# Fitting a minibinder to an Aha1-like domain

How can a small protein cover a patch of nonpolar side chains while also satisfying the backbone groups and acidic residues around it? That is the problem posed by this site on the Activator of Hsp90 ATPase homologue 1/2-like C-terminal domain-containing protein from Pseudonocardiaceae.

Target sequence: MRGEAGLTEDGRFALRFERRFAHPREKVWRALTERDQLRAWFVQILDYDRSRLEFTEGASLAFVPTAGAAGVGTVVRADRPRLLEYTWDGETLRFELLADGEDACTLVFTNIVDDEATGSAVAPGWEAGLELLAAFLDGAR

The 69-residue starting minibinder: FENEKYYVKTYLEISKDGKYILVRQPLYDKETGELVYEAVAKIPVEKNSEEVLLNVIFMNIRDLLKKAR

Co-folded model of the target and the binder:
């Protein structure tokens, strides 16, 4: 099993994270898609009151930080509860939920970014974010 | 944080009203020493955790690097 970074075919840089959660896929799906739940764990520089985060295939997304210019994206896939994929300023975020019985799942998160320098910066951020996700899920119904 | 072209310093301070941790991160050009851009974020003190701080710090650095390109 490889949970590490590498160049994509088009020369960008892919990060891959894998996490098992003792929670059903539907619970994790809500944490990935509901604005009030994303606020607890997702990118913590965003203003969740001003961002537009509705994950319907083909929908436009707005990633509004607390300071600075907004980013934009598009929902590429929303196959509930298995696969969510969207873009953020040309970068890719892909979340895949693999069932592990009725009470657990494995998240495979792939982030494709512009280059290795960006990847080096986001990797520890995502590690911290995935710890926040685990803590949120453990405290939520 | 440092790469071949830039370095980032990180400053943490409490807001005057005591309600927020302010995270200020100037990005400097290594060759000239000049300030290129500065990212600022704030974290409510009740949300202050190591994981929240790390996520803020490194996502701000991502944003700084994209702006510097």
């Amino acid at each position: 099993m490889r949970g590490e970074a590498g160049l994509t075919e088009d020369g960008r840089f892919a990060l891959r994270f894998e996490r098992r959660f003792a929670h059903p896929r539907e619970k994790v799906w809500r944490a990935l898609t509901e604005r009030d739940q994303l606020r607890a764990w997702f990118v913590q520089i965003l203003d969740y009151d001003r961002s537009r985060l509705e994950f319907t295939e083909g929908a436009s997304l707005a990633f509004v930080p607390t300071a600075g210019a907004a980013g934009v994206g598009t929902v590429v896939r929303a196959d509930r509860p298995r696969l969510l994929e969207y873009t953020w300023d040309g970068e890719t975020l892909r979340f895949e939920l693999l069932a592990d019985g009725e009470d657990a799942c494995t998240l495979v998160f792939t982030n494709i970014v512009d280059d290795e320098a960006t990847g080096s910066a986001v990797a520890p951020g995502w590690e911290a974010g995935l710890e926040l996700l685990a803590a949120f899920l453990d405290g939520a119904r | 944080f440092e790469n071949e072209k830039y370095y980032v310093k990180t400053y943490l301070e409490i807001s005057k009203d005591g309600k927020y941790i302010l995270v200020r991160q100037p990005l400097y050009d290594k060759e000239t020493g000049e300030l290129v851009y500065e990212a600022v974020a704030k974290i409510p003190v009740e949300k202050n955790s190591e994981e929240v701080l790390l996520n803020v710090i490194f996502m701000n650095i991502r944003d700084l690097l994209k702006k510097a390109r």

The binder meets the site mainly through one helix. Each round mutates the working design, the best binder so far, and its mutations carry forward only if they improve on it. All structures and outcomes here are predictions from computation, and none has been checked by experiment.

## Round 1: L35->I and M59->H

Binder M59, in the helix, lies against target V43, I45, G125 and W126, while loop residue L35 makes no lasting contact. What do histidine at 59 and isoleucine at 35 change?

Result: The pair is predicted to be neutral. H59 loses target I45, which binder A41 picks up. Contacts elsewhere come and go, perhaps cancelling out.

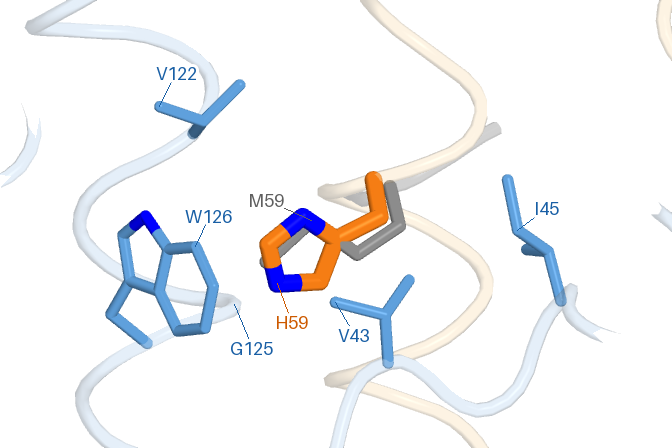
Binder M59->H, with the old side chain gray, the new one orange, and target V43, I45, G125 and W126 blue. Throughout, dashed lines are the polar contacts of just the one model drawn; some don't hold up in repeat predictions, and the text doesn't count them.

## Round 2: E51->D and K67->Q

On the binder helix, E51 rests on target L132 and K67 grazes target G68 and A69. Does shortening the acid and removing the positive charge matter?

Result: The variant scores level with the working design. D51 adds target A128 and Q67 still brushes A69, suggesting that neither original side chain is essential.

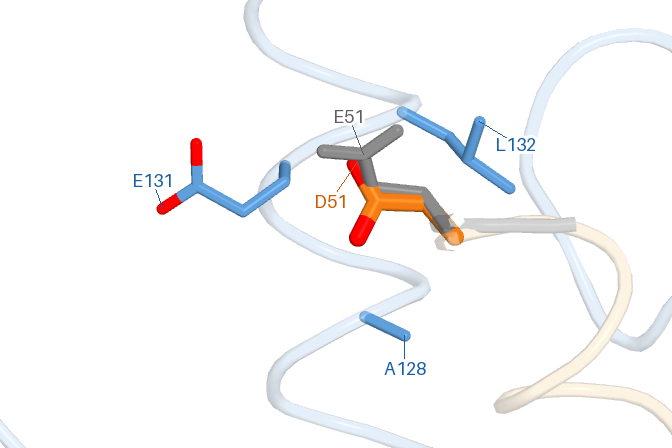
Binder E51->D beside target A128, E131 and L132.

## Round 3: N55->S and N60->L

Binder N55, in the helix, hydrogen-bonds to the backbone of target Q44 and G125, and N60 just reaches target I45. How do serine and leucine compare?

Result: They are predicted to weaken binding. L60 settles against target I45 and other contacts appear, but S55 keeps only the bond to Q44. Serine may be too short to bridge to G125, although the leucine could share the blame.

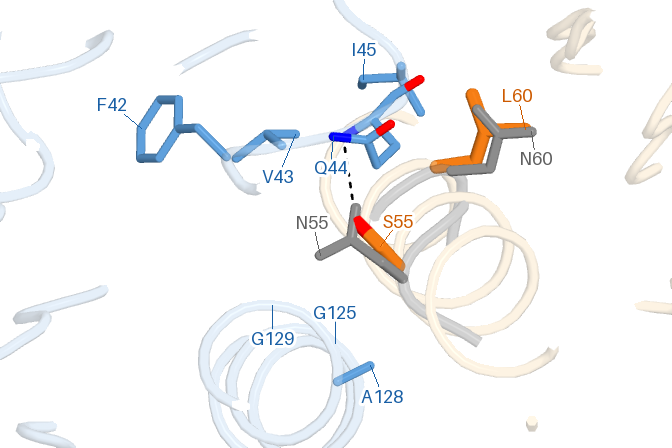
Binder N55->S and N60->L near target Q44, I45 and G125.

## Round 4: K30->E and E51->N

Binder K30 sits in a loop with no stable target contact, and E51 touches target L132. What follows from reversing one charge and removing the other?

Result: The modelled interface holds steady. N51 meets target A128 and L132, so this contact seems not to need a charge.

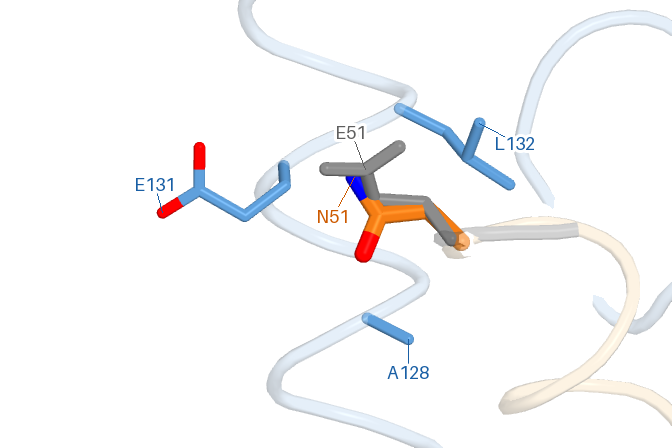
Binder E51->N with target A128, E131 and L132.

## Round 5: M59->I

Binder M59 occupies the nonpolar patch of target V43, I45, G125 and W126. How does a branched side chain fare there?

Result: Isoleucine underperforms in silico. It gains target V122 but loses G125. Both residues are hydrophobic, so shape probably matters, and branching next to the backbone may also suit the helix less well.

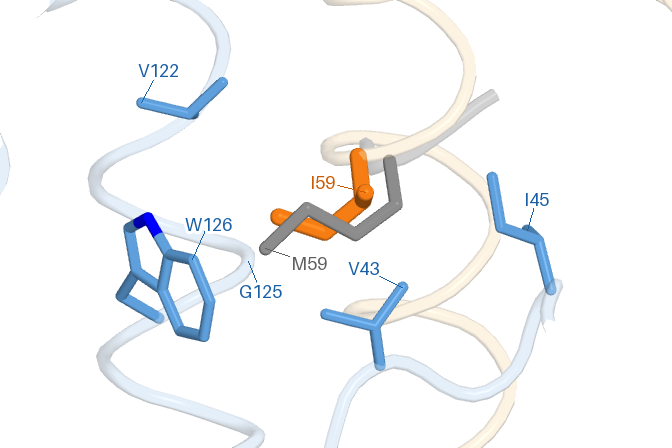
Binder M59->I among target V43, I45, V122, G125 and W126.

## Round 6: Y37->L and K47->T

From a loop, binder K47 hydrogen-bonds to target Q44 and the backbone of R39. Binder Y37, on a strand, has no lasting contact. What happens when both shrink?

Result: The pair is predicted to strengthen binding and joins the working design. Neither new residue holds on to the target, so the contacts do not explain the gain, and neither mutation can be credited alone.

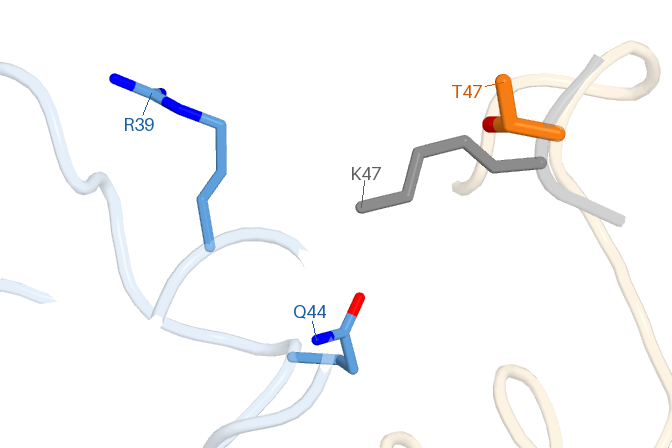
Binder K47->T near target R39 and Q44.

## Round 7: K66->N

Late in the helix, binder K66 forms salt bridges with target E91 and D114 and a hydrogen bond to the backbone of D89. What does an uncharged amide do here?

Result: The mutation is predicted to be neutral, and K66 stays. N66 retains only a hydrogen bond to target E91. The salt bridges may contribute little overall, since pairing charges means stripping water from them.

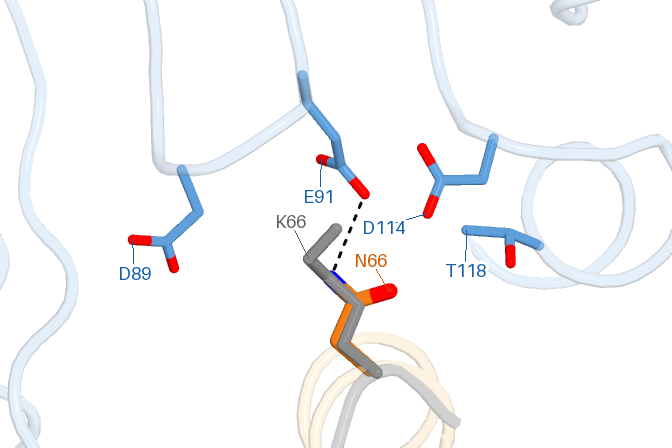
Binder K66->N facing target D89, E91 and D114.

## Round 8: V52->I

Early in the helix, binder V52 leans on target L132. Does an extra carbon make a difference?

Result: The variant scores about the same as the working design. I52 touches the same leucine and finds no new partner.

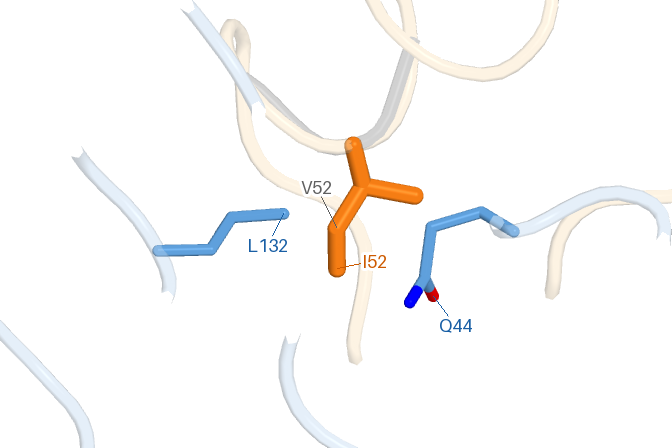
Binder V52->I beside target Q44 and L132.

## Round 9: F58->Y and M59->Y

In the binder helix, F58 covers target A121 and P124, while M59 contacts target V43, I45, G125 and W126. How do adjacent tyrosines perform?

Result: The modelled interface deteriorates sharply. Y58 keeps its partners. Y59 reaches target W88 and V122 but leaves G125, and binder R62 loses its contact with W88. Placing hydroxyls against nonpolar surface may be costly, at either position or both.

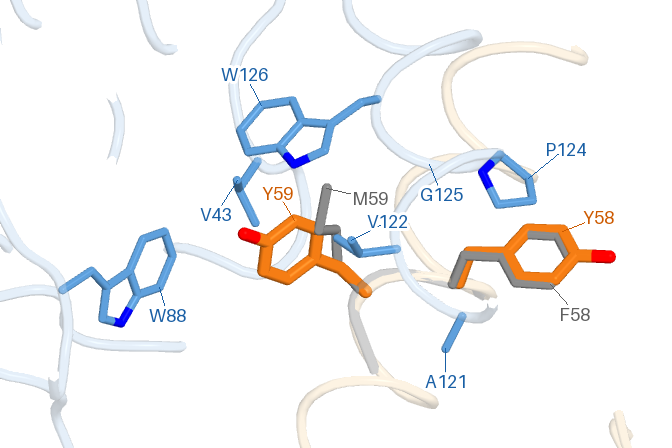
Binder F58->Y and M59->Y with target V43, W88, A121, V122, P124 and W126.

## Round 10: F58->W and K66->Y

Binder F58 lies over target A121 and P124, and K66 pairs with target E91 and D114. What is the effect of a large aromatic at each?

Result: This variant scores far below the working design. W58 extends to target G125, while Y66 rests on D89 without the salt bridges. Losing those was tolerated in round 7, so excess bulk at one or both positions is a likelier cause.

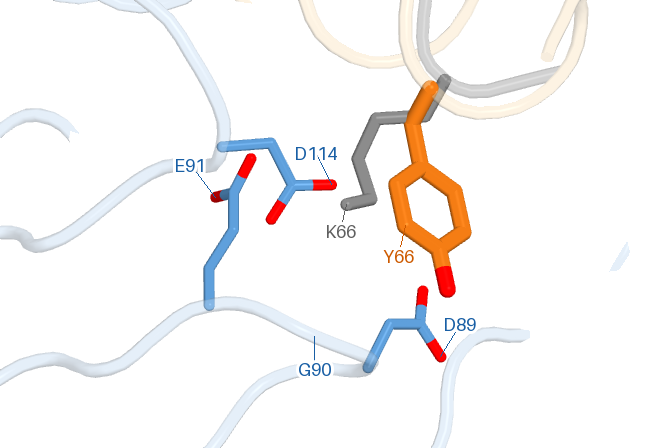
Binder K66->Y near target D89, E91 and D114.

## Round 11: F58->Y

The ring of binder F58 contacts target A121 and P124. What does adding a hydroxyl do by itself?

Result: It is predicted to be deleterious. Y58 has the same partners, but binder R62 again parts from target W88, so the enlarged side chain may disturb nearby packing. The drop is smaller than in round 9, implying that Y59 added harm there.

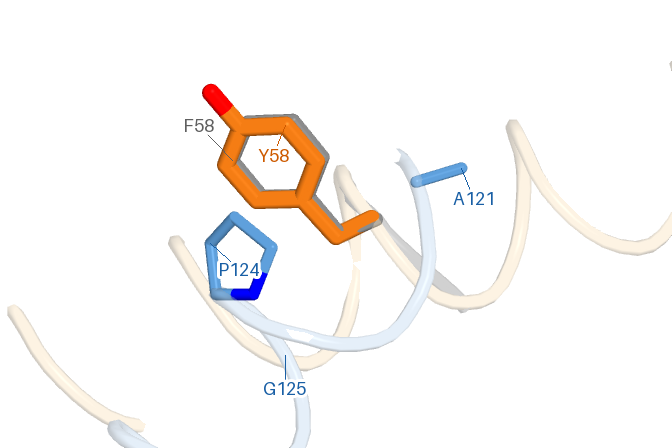
Binder F58->Y over target A121, P124 and G125.

## Round 12: S49->I and R69->T

Binder R69, at the chain's end, forms salt bridges with target D114 and D115. Binder S49, in a loop, skims target L132. How do threonine at 69 and isoleucine at 49 fare?

Result: The pair underperforms in silico. Neither keeps a stable target contact, and binder V52 gains target Q44 as E51 loses target A128. The missing salt bridges are a plausible cause, though they are not tested separately.

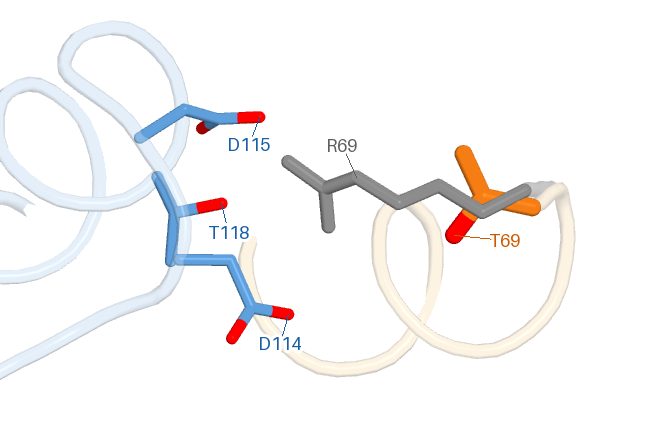
Binder R69->T beside target D114, D115 and T118.

## Round 13: E51->D

In the working design, binder E51 sits against target A128 and L132. What does the shorter acid do alone?

Result: Predicted binding is essentially unchanged. D51 also touches target E131, without apparent benefit or penalty, which fits the tolerance seen earlier at this position.

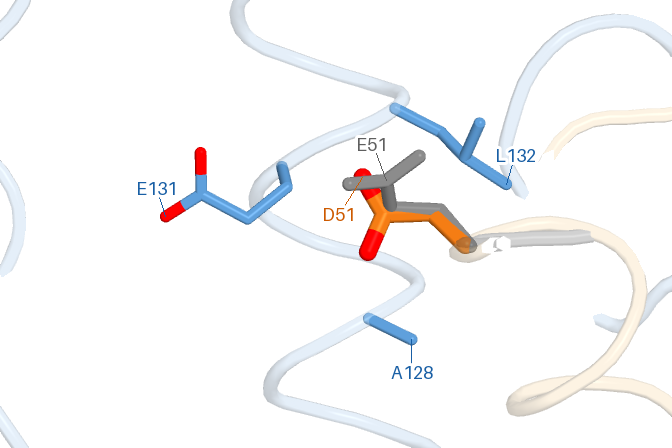
Binder E51->D next to target A128, E131 and L132.

## Round 14: E51->D and K67->L

Binder E51 contacts target A128 and L132, and K67 lightly brushes target G68 and A69. What if the aspartate comes with a leucine at 67?

Result: The combination scores below the working design. D51 behaves as before, L67 has no steady partner, and binder R62 and K66 lose packing against target W88 and E91, respectively. Because E51->D alone is neutral, the leucine is implicated, perhaps because this position prefers a polar residue.

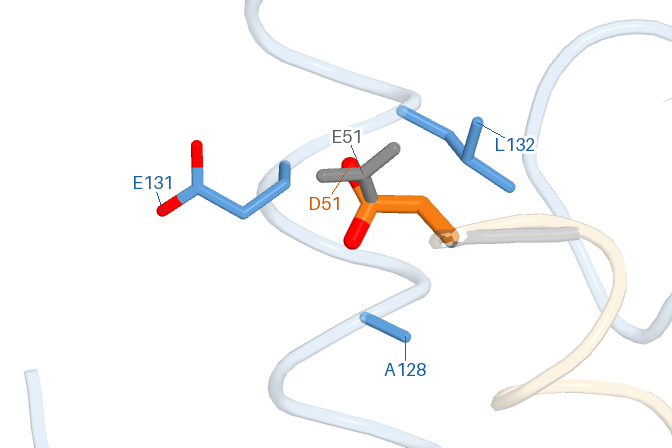
Binder E51->D alongside target A128, E131 and L132.

## Round 15: F58->A

Binder F58 lays its ring on target A121 and P124. What happens when only a methyl group remains?

Result: The modelled interface improves, and A58 enters the working design. Alanine only grazes target A121, V122 and G125. However, binder R62 gains a hydrogen bond to the target W88 backbone and a salt bridge with D89, and binder F1 reaches target A117. Removing the ring may let the binder seat better.

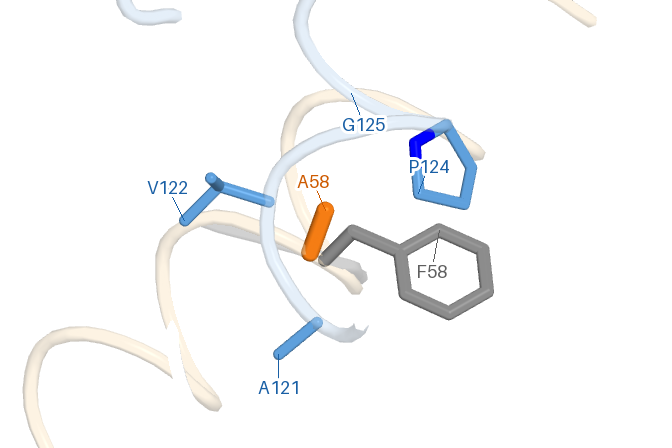
Binder F58->A with target A121, V122, P124 and G125.

## Round 16: T47->I and M59->F

Binder T47 has no lasting target contact, while M59 still meets target V43, I45, G125 and W126. What comes of isoleucine in the loop and phenylalanine in the helix?

Result: Together they are predicted to be neutral, and the working design stands. F59 keeps methionine's partners and adds target W88 and V122, a reminder that broader contact does not guarantee a gain.

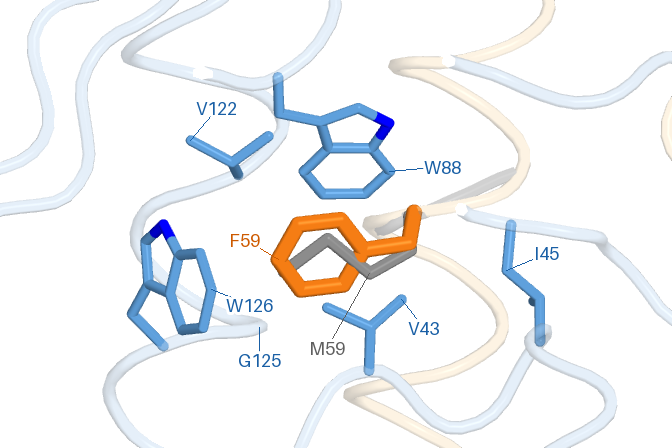
Binder M59->F among target V43, I45, W88, V122, G125 and W126.

## Round 17: N3->T and M59->F

Binder N3, in the opening loop, touches target A117, and M59 sits in the nonpolar patch. How does phenylalanine at 59 do with threonine at 3?

Result: This pair outperforms the working design in silico and is kept. T3 stays on target A117, and F59 again adds W88 and V122. Binder L65 gains target A117 and F1 shifts from there to S120, while binder R62 and K66 lose polar bonds to target D89. The contrast with round 16 suggests that T3 helps or I47 hurts; the share due to F59 is unresolved.

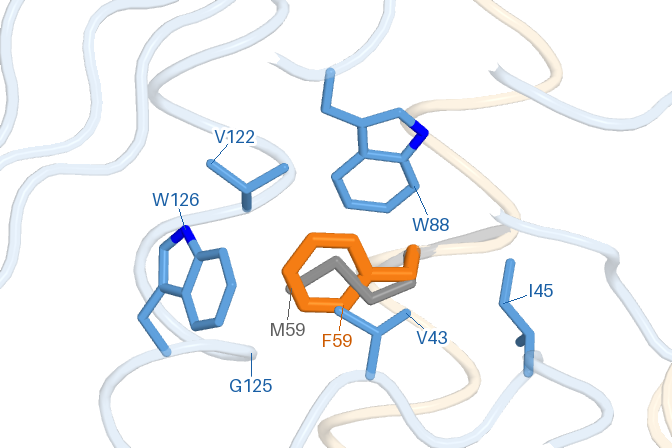
Binder M59->F against target V43, I45, W88, V122, G125 and W126.

## Round 18: I61->L and L65->K

On the binder helix, I61 touches target A121 and L65 touches target A117. What do an isomer at 61 and a positive charge at 65 bring?

Result: They are predicted to weaken binding greatly. L61 keeps target A121. K65 stays against A117, forms a salt bridge with target D115 and hydrogen-bonds to T118, while binder F1 loses target S120. The new bonds may not repay the cost of dehydrating lysine, but the altered shape at 61 could also be responsible.

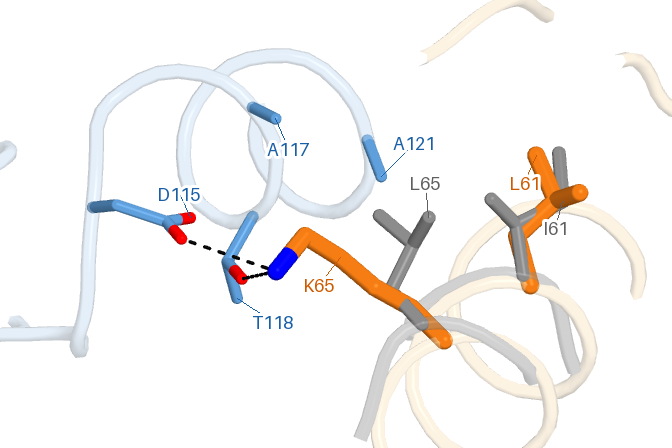
Binder I61->L and L65->K near target D115, A117, T118 and A121.

## The final design

The best design comes from round 17 and carries N3->T, Y37->L, K47->T, F58->A and M59->F. It scores far above the start, and its interface is predicted with confidence.

Final sequence: FETEKYYVKTYLEISKDGKYILVRQPLYDKETGELVLEAVAKIPVETNSEEVLLNVIAFNIRDLLKKAR

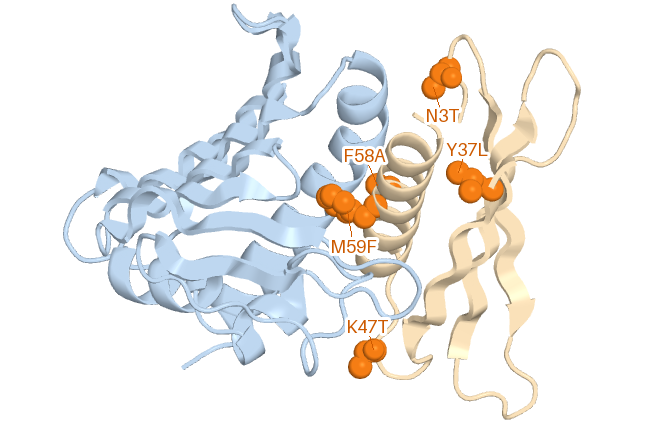
The final complex, with the target pale blue, the binder pale orange and side chains that differ from the start as orange spheres.

## What this target wants from a binder

The predictions favor a helix with phenylalanine or methionine at binder position 59, facing target V43, I45, G125 and W126, and a small residue beside it at 58. Binder N55 bridges the target backbone at Q44 and G125. Nonpolar V52, V56, I61 and L65 extend the binder's contact across target L132, I45, A121 and A117, with support from binder F1 and T3.

At the acidic edge, binder R62, K66 and R69 pair with target E91 and D114, although 66 also accepts asparagine. Binder position 51 tolerates aspartate or asparagine, and 52 tolerates isoleucine.

The models disfavor isoleucine at 59, tyrosine at 58 and, apparently, leucine at 67 and tyrosine at 59. They also disfavor N55->S with N60->L, F58->W with K66->Y, S49->I with R69->T, and I61->L with L65->K, though blame within these pairs is unsettled. Overall, the predictions seem to reward fit more than added contacts.